Student: The target is a bacterial DUF3791 domain-containing protein: MEANKILLQRKFARIIESLAKEAHITEEEAMGLFYTSKTYQLISQGISDLHCYADGYLVDELMLEYHLKKDIGYY

The starting minibinder is: SARVRINLLVLENRVKELAEEYRLPEESVRRLSRVVEELMARAGEFGDGDIESIVAYFERAVDEVIAEVEARRAQ

Modelled complex:
Amino acid sequence: MEANKILLQRKFARIIESLAKEAHITEEEAMGLFYTSKTYQLISQGISDLHCYADGYLVDELMLEYHLKKDIGYY
Amino acid sequence: SARVRINLLVLENRVKELAEEYRLPEESVRRLSRVVEELMARAGEFGDGDIESIVAYFERAVDEVIAEVEARRAQ
């Protein structure tokens, strides 16, 4: 149980880091976006197994949600 | 290290989650926040290999706080 919390903690940190890099924003800004996102809400509610999805998939979902560009106009 | 800092920022949010979940009194929230603040102030002393130990240290403080709060509520 505690091990799952540590793994999820580490996953959130990776997602935030990757979001900041891909969106060219600060880590603080990426953290704010992540914790207000639908992705986080679903994971935190335990309604879906989104925590099992690849980091890249979740970062792409966050980019789409906020209309952030990978330099191509969309997600 | 940037990863240490991101993980400490995630722990700051964890305090807010716990405060809401357990309806922690302000003094308990401040106690947990102080743990994170002290770790953040010393972030330069840590490497990526220390992250699991940092999270485990925080989780022990969480366990103590929650046990104290729940013990008071059972009286």

Tutor: All structures and binding outcomes here are computed predictions, not measurements.

Student: The first trial is L9I, in binder helix 1, where Leu9 rests against target Met31. What happens?

Tutor: Computed binding goes down, so Leu9 stays. The variant has no reliable placement on the target, leaving the cause unclear.

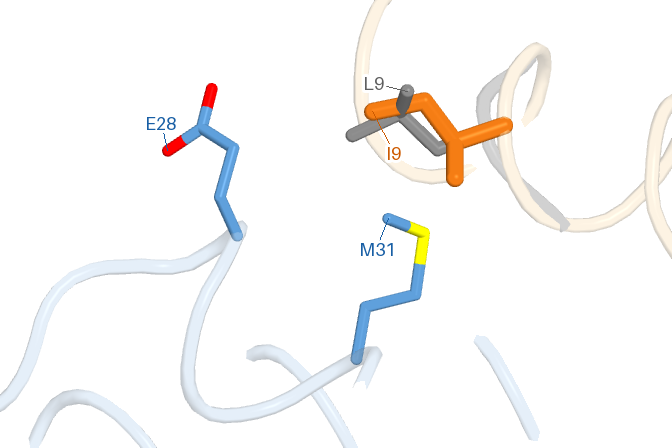
L9I beside target Glu28 and Met31, with the old side chain gray, the new one orange and target residues blue. Throughout, dashed lines are the polar contacts of just the one model drawn; only those that persist from model to model count as bonds in the text.

Student: What about E52D, in helix 3? Glu52 only grazes target Arg10.

Tutor: It is predicted to improve binding greatly and is kept. Asp52 forms a salt bridge with Arg10 and packs against target Ile6. The shorter side chain probably positions the same negative charge better.

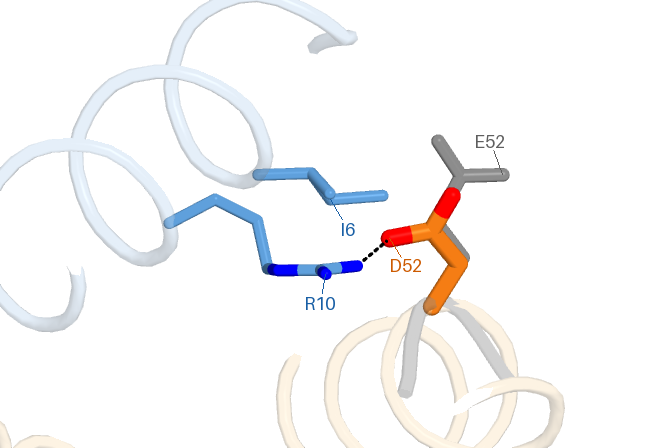
E52D with target Ile6 and Arg10.

Student: Nearby, Val55 contacts target Ile6 and Gln9. How does V55M fare?

Tutor: Computed binding goes up, making this the best design so far. Met55 keeps both contacts and adds target Arg10, plausibly through its longer, flexible side chain. Target Gln9 also changes partners, gaining binder Arg14 while losing binder Leu11 and its hydrogen bonds with binder Asn7.

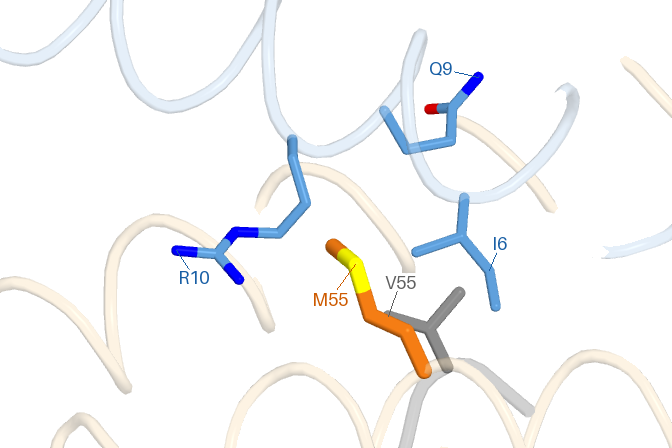
V55M with target Ile6, Gln9 and Arg10.

Student: Its neighbor Ile54 has no consistent target contact. What does I54F do?

Tutor: Predicted binding hardly moves, so Ile54 stays. Phe54 doesn't engage the target either. Binder Arg3 no longer sits near the like charge of target Lys21, without evident benefit.

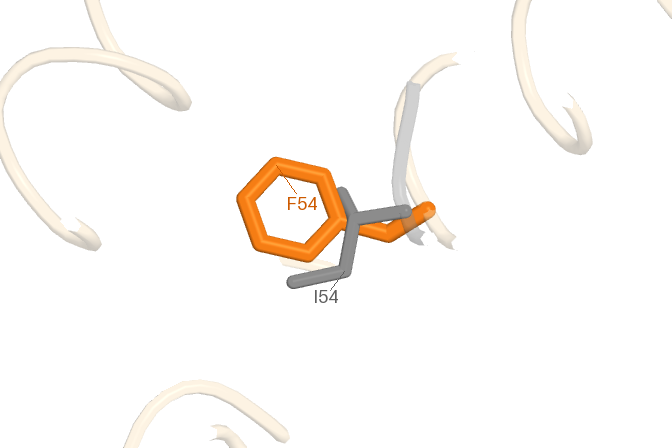
I54F, with no target residue close enough to draw.

Student: Asp63, in helix 3, currently forms a salt bridge with target Lys5. And D63E?

Tutor: Computed binding is about level, and the mutation is dropped. Glu63 makes no lasting contact, suggesting that the bridge contributes little.

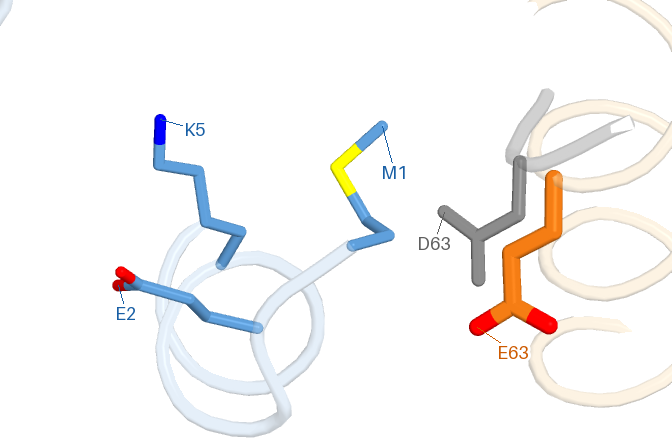
D63E with target Met1, Glu2 and Lys5.

Student: Next come N7Y and V62A together. Asn7 now hydrogen-bonds to target Arg10, while Val62, in helix 3, has no regular partner.

Tutor: The pair is predicted to impair binding and is discarded. Tyr7 lies against target Arg10 and Ala13 without the hydrogen bond, Ala62 stays unengaged, and binder Ile51 loses its packing with Arg10. Those losses may matter, but neither mutation is tested alone.

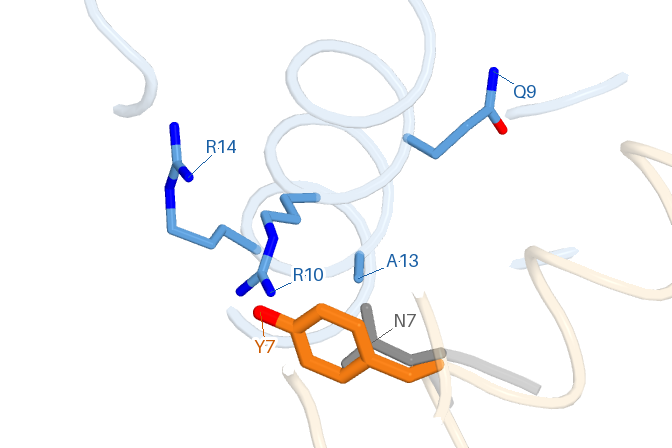
N7Y with target Gln9, Arg10, Ala13 and Arg14.

Student: What if L9I is tried on the best design so far, where Leu9 still meets target Met31?

Tutor: Computed binding falls sharply, so Leu9 remains. Ile9 also touches Met31, so the contacts don't explain it. Branching next to the backbone may suit this helix less well, which would fit both trials.

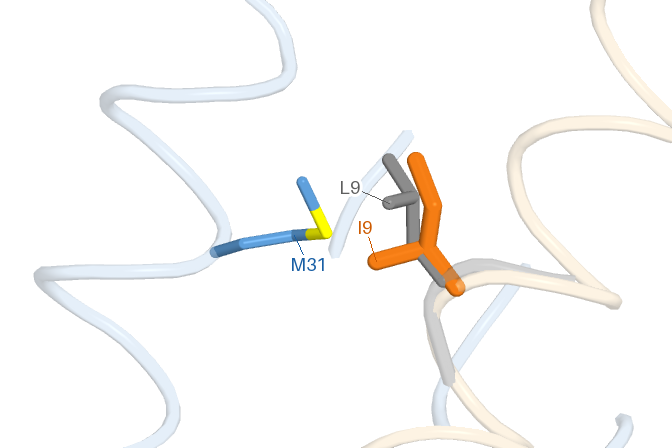
L9I with target Met31.

Student: How about I6L with N7Q, in helix 1? Binder Ile6 touches target Ala13, Glu17 and Glu27, and Asn7 hydrogen-bonds to target Arg10.

Tutor: Together they are predicted to improve binding, and both carry forward. Leu6 keeps Ala13 and Glu17 but trades Glu27 for target Ile16 and Met31. Gln7 packs against Arg10 and hydrogen-bonds to the backbone of target Gln9. Binder Arg3 gains packing with target Glu17, and binder Leu11 regains Gln9 as Met55 loses it. Leucine's more hydrophobic partners or glutamine's longer reach could be responsible; their effects can't be separated.

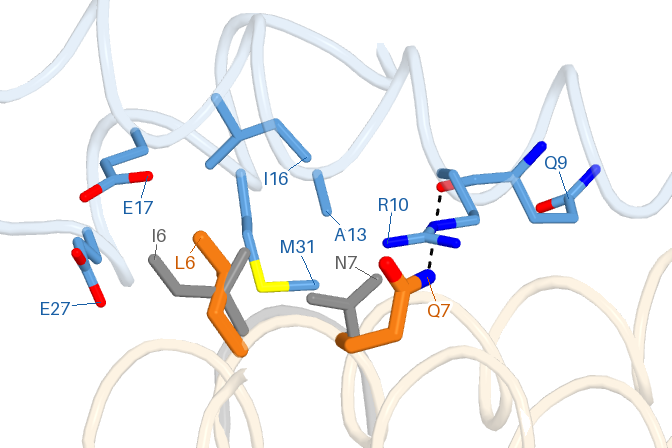
I6L and N7Q with target Gln9, Arg10, Ala13, Ile16, Glu17, Glu27 and Met31.

Student: Val10, in helix 1, sits against target Gln9 and Ala13, and Ile51, in helix 3, against target Arg10. What do V10S and I51E do together?

Tutor: Computed binding drops steeply, and neither is kept. No dependable complex emerges. Both mutations replace hydrophobic packing residues with polar ones, so either could be the cause.

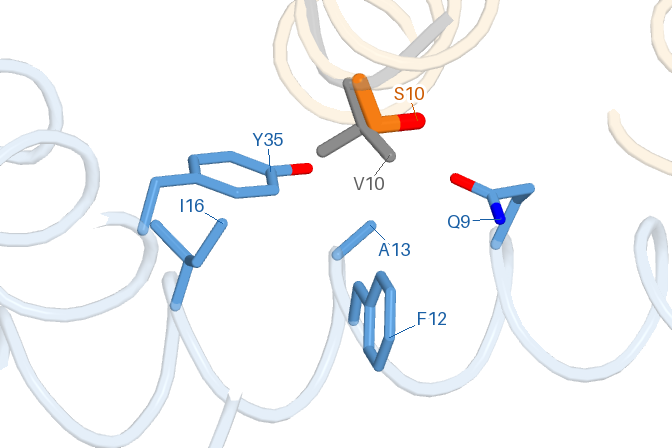
V10S laid onto the earlier design's pose, with target Gln9, Phe12, Ala13, Ile16 and Tyr35.

Student: And V10G with V62H? Val10 has those same partners, and Val62 now just brushes target Glu2.

Tutor: This pair is predicted to impair binding severely, so both valines stay. Again the binder's placement is uncertain. Glycine removes the side chain and tends to destabilize helices. Losing Val10 is common to both trials, which suggests it matters, though neither isolates it.

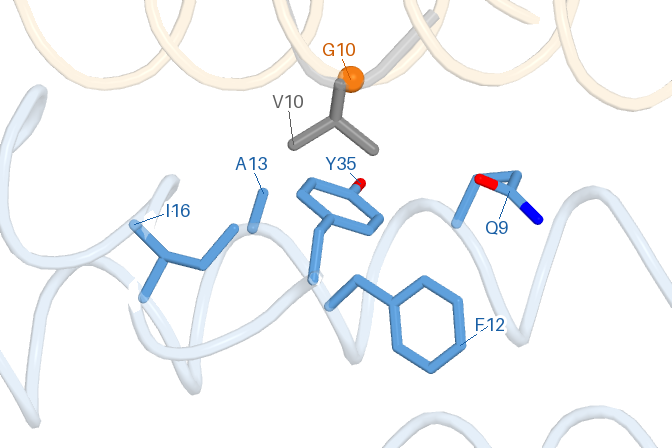
V10G laid onto the earlier design's pose, with target Gln9, Phe12, Ala13, Ile16 and Tyr35.

Student: Leu6 lies among target Ala13, Ile16, Glu17 and Met31. What follows from L6N?

Tutor: A large fall in computed binding, so Leu6 is retained. The variant finds no convincing position. Asparagine is similar in size, but its polar amide probably suits this mostly hydrophobic patch poorly.

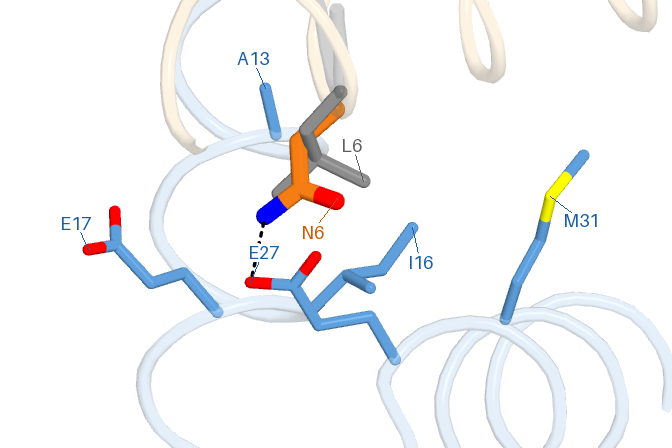
L6N with target Ala13, Ile16, Glu17, Glu27 and Met31.

Student: D63E comes up again, with Asp63 now only skimming target Glu2. How does it compare?

Tutor: Predicted binding is essentially unchanged, and Asp63 stays. Glu63 touches Glu2 just as faintly, consistent with a peripheral position.

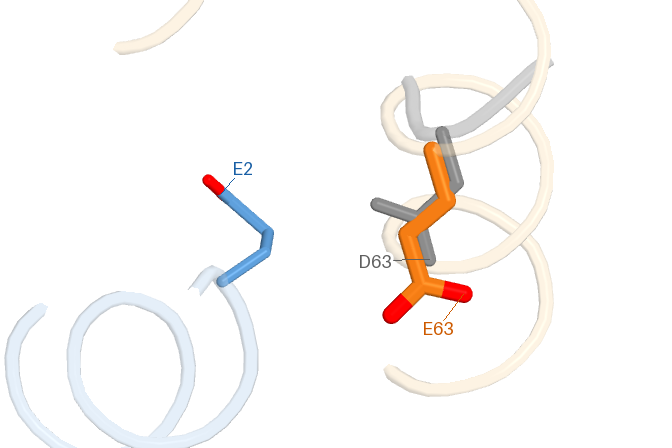
D63E with target Glu2.

Student: What of L18V with V62L? Leu18, in helix 1, and Val62 each make marginal contact with target Glu2.

Tutor: Computed binding holds about steady, and neither is adopted. Neither new residue keeps hold of the target, so those light touches seem dispensable.

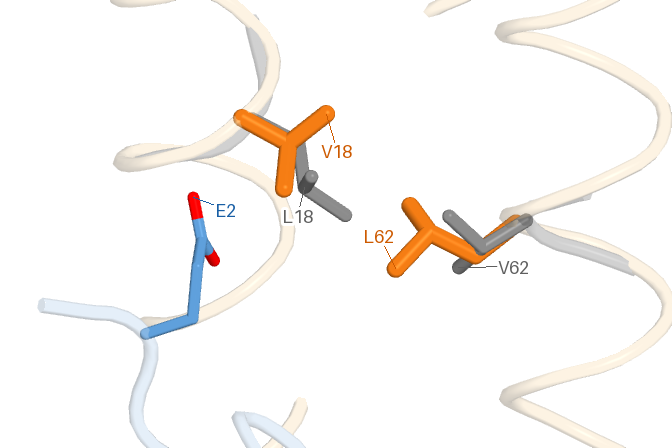
V62L and L18V with target Glu2.

Student: Met55 packs against target Ile6 and Arg10. What does M55Q bring?

Tutor: It is predicted to impair binding greatly, so Met55 stays. Gln55 has the same partners, though binder Arg3 loses its packing with target Glu17. A polar amide is probably a poor substitute for methionine against isoleucine and the hydrocarbon stem of arginine.

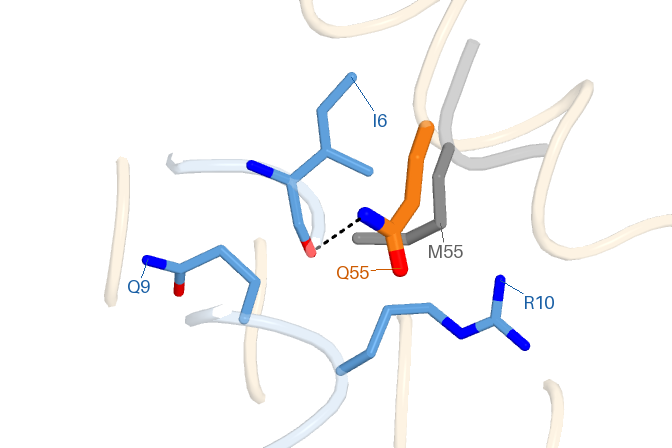
M55Q with target Ile6, Gln9 and Arg10.

Student: Then R3Y with R14Y, in helix 1? Arg3 packs and forms a salt bridge with target Glu17, near target Lys21. Binder Arg14 has a salt bridge to target Glu2 and lies against target Lys5 and Gln9.

Tutor: Computed binding is much the same, and both arginines remain. Tyr3 touches target Ala13 and Glu17 and hydrogen-bonds to the backbone of the target's Arg14. Tyr14 keeps Lys5 and Gln9. Both salt bridges vanish, binder Leu6 loses Ala13, and binder Ile51 loses target Arg10. The new contacts may offset these losses.

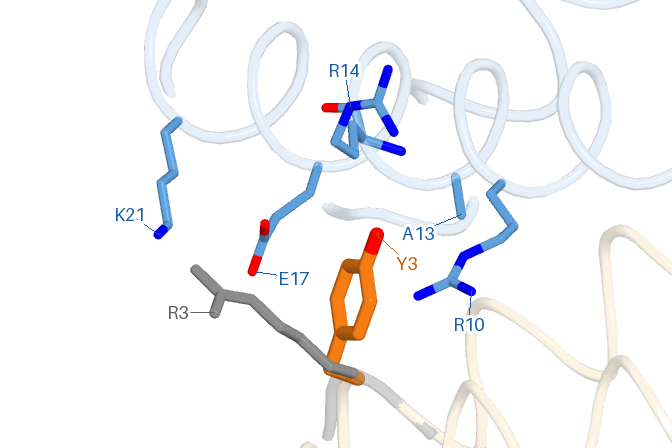
R3Y with target Arg10, Ala13, Arg14, Glu17 and Lys21.

Student: Asn13, also in helix 1, leans on target Tyr35. How does N13V do?

Tutor: Predicted binding barely shifts, so Asn13 stays. Val13 also meets Tyr35, suggesting that this contact doesn't need an amide.

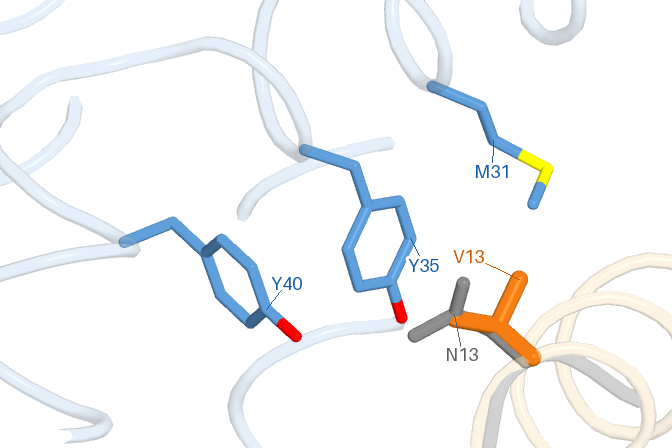
N13V with target Met31, Tyr35 and Tyr40.

Student: And N13L with R14E? Asn13 touches target Tyr35, while binder Arg14 pairs with target Glu2 and contacts target Lys5 and Gln9.

Tutor: Computed binding goes down a long way, and both are dropped. Leu13 reaches target Met31 as well as Tyr35. Glu14 packs and hydrogen-bonds with Gln9 but loses Glu2 and Lys5. Binder Glu17 loses its hydrogen bond to target Tyr40, and binder Ile51 its contact with target Arg10. Since the Tyr14 variant also lacks the salt bridge yet holds level, a negative charge near Glu2 is a likelier cause than the missing bridge, though Leu13 can't be excluded.

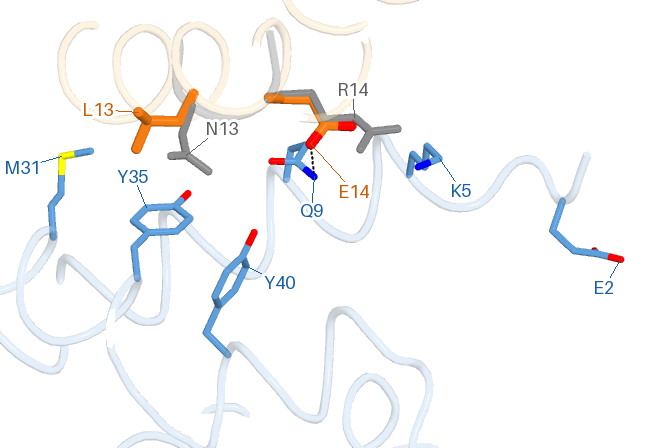
R14E and N13L with target Glu2, Lys5, Gln9, Met31, Tyr35 and Tyr40.

Student: Phe58, in helix 3, scarcely reaches target Ile6. What about F58W?

Tutor: Computed binding stays about even, so Phe58 remains. Trp58 grazes target Glu2 and Ile6, and binder Asp63 gains a hydrogen bond to the Glu2 backbone. The larger ring seemingly adds little packing.

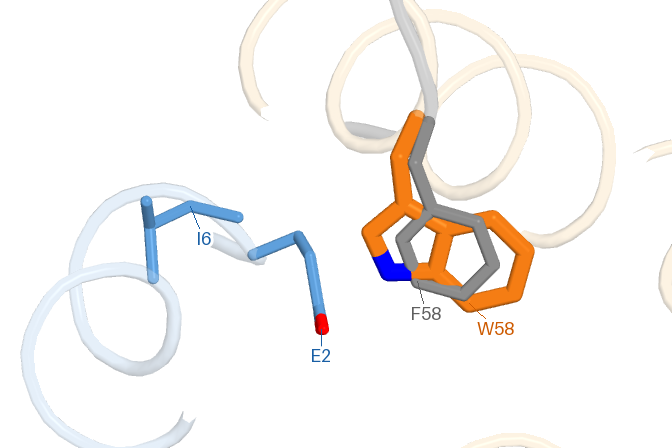
F58W with target Glu2 and Ile6.

Student: Which design is best overall?

Tutor: The one carrying I6L, N7Q, E52D and V55M, predicted to bind far better than the start, with a confidently modelled interface: SARVRLQLLVLENRVKELAEEYRLPEESVRRLSRVVEELMARAGEFGDGDIDSIMAYFERAVDEVIAEVEARRAQ

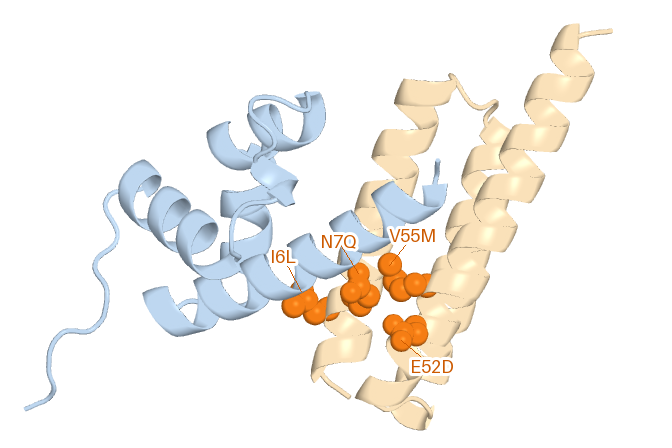
The final complex, with the target pale blue, the binder pale orange and side chains differing from the start as orange spheres.

Student: So what does this target want from a binder?

Tutor: The predictions favor hydrophobic side chains along helix 1: Leu6 against target Ala13, Ile16 and Met31, Leu9 against Met31, and probably Val10 against target Gln9 and Ala13. Alongside Leu6, they favor Gln7, which hydrogen-bonds to the target backbone. On helix 3, they favor a short acid, Asp52, paired with target Arg10, and a long nonpolar Met55 across target Ile6 and Arg10.

They disfavor polar amides at binder positions 6 and 55 and isoleucine at 9. Paired mutations also cast doubt on tyrosine at 7, serine or glycine at 10, and glutamate at 14 or 51. The mutations tried at peripheral positions 18, 54, 58 and 63 leave predicted binding about where it is.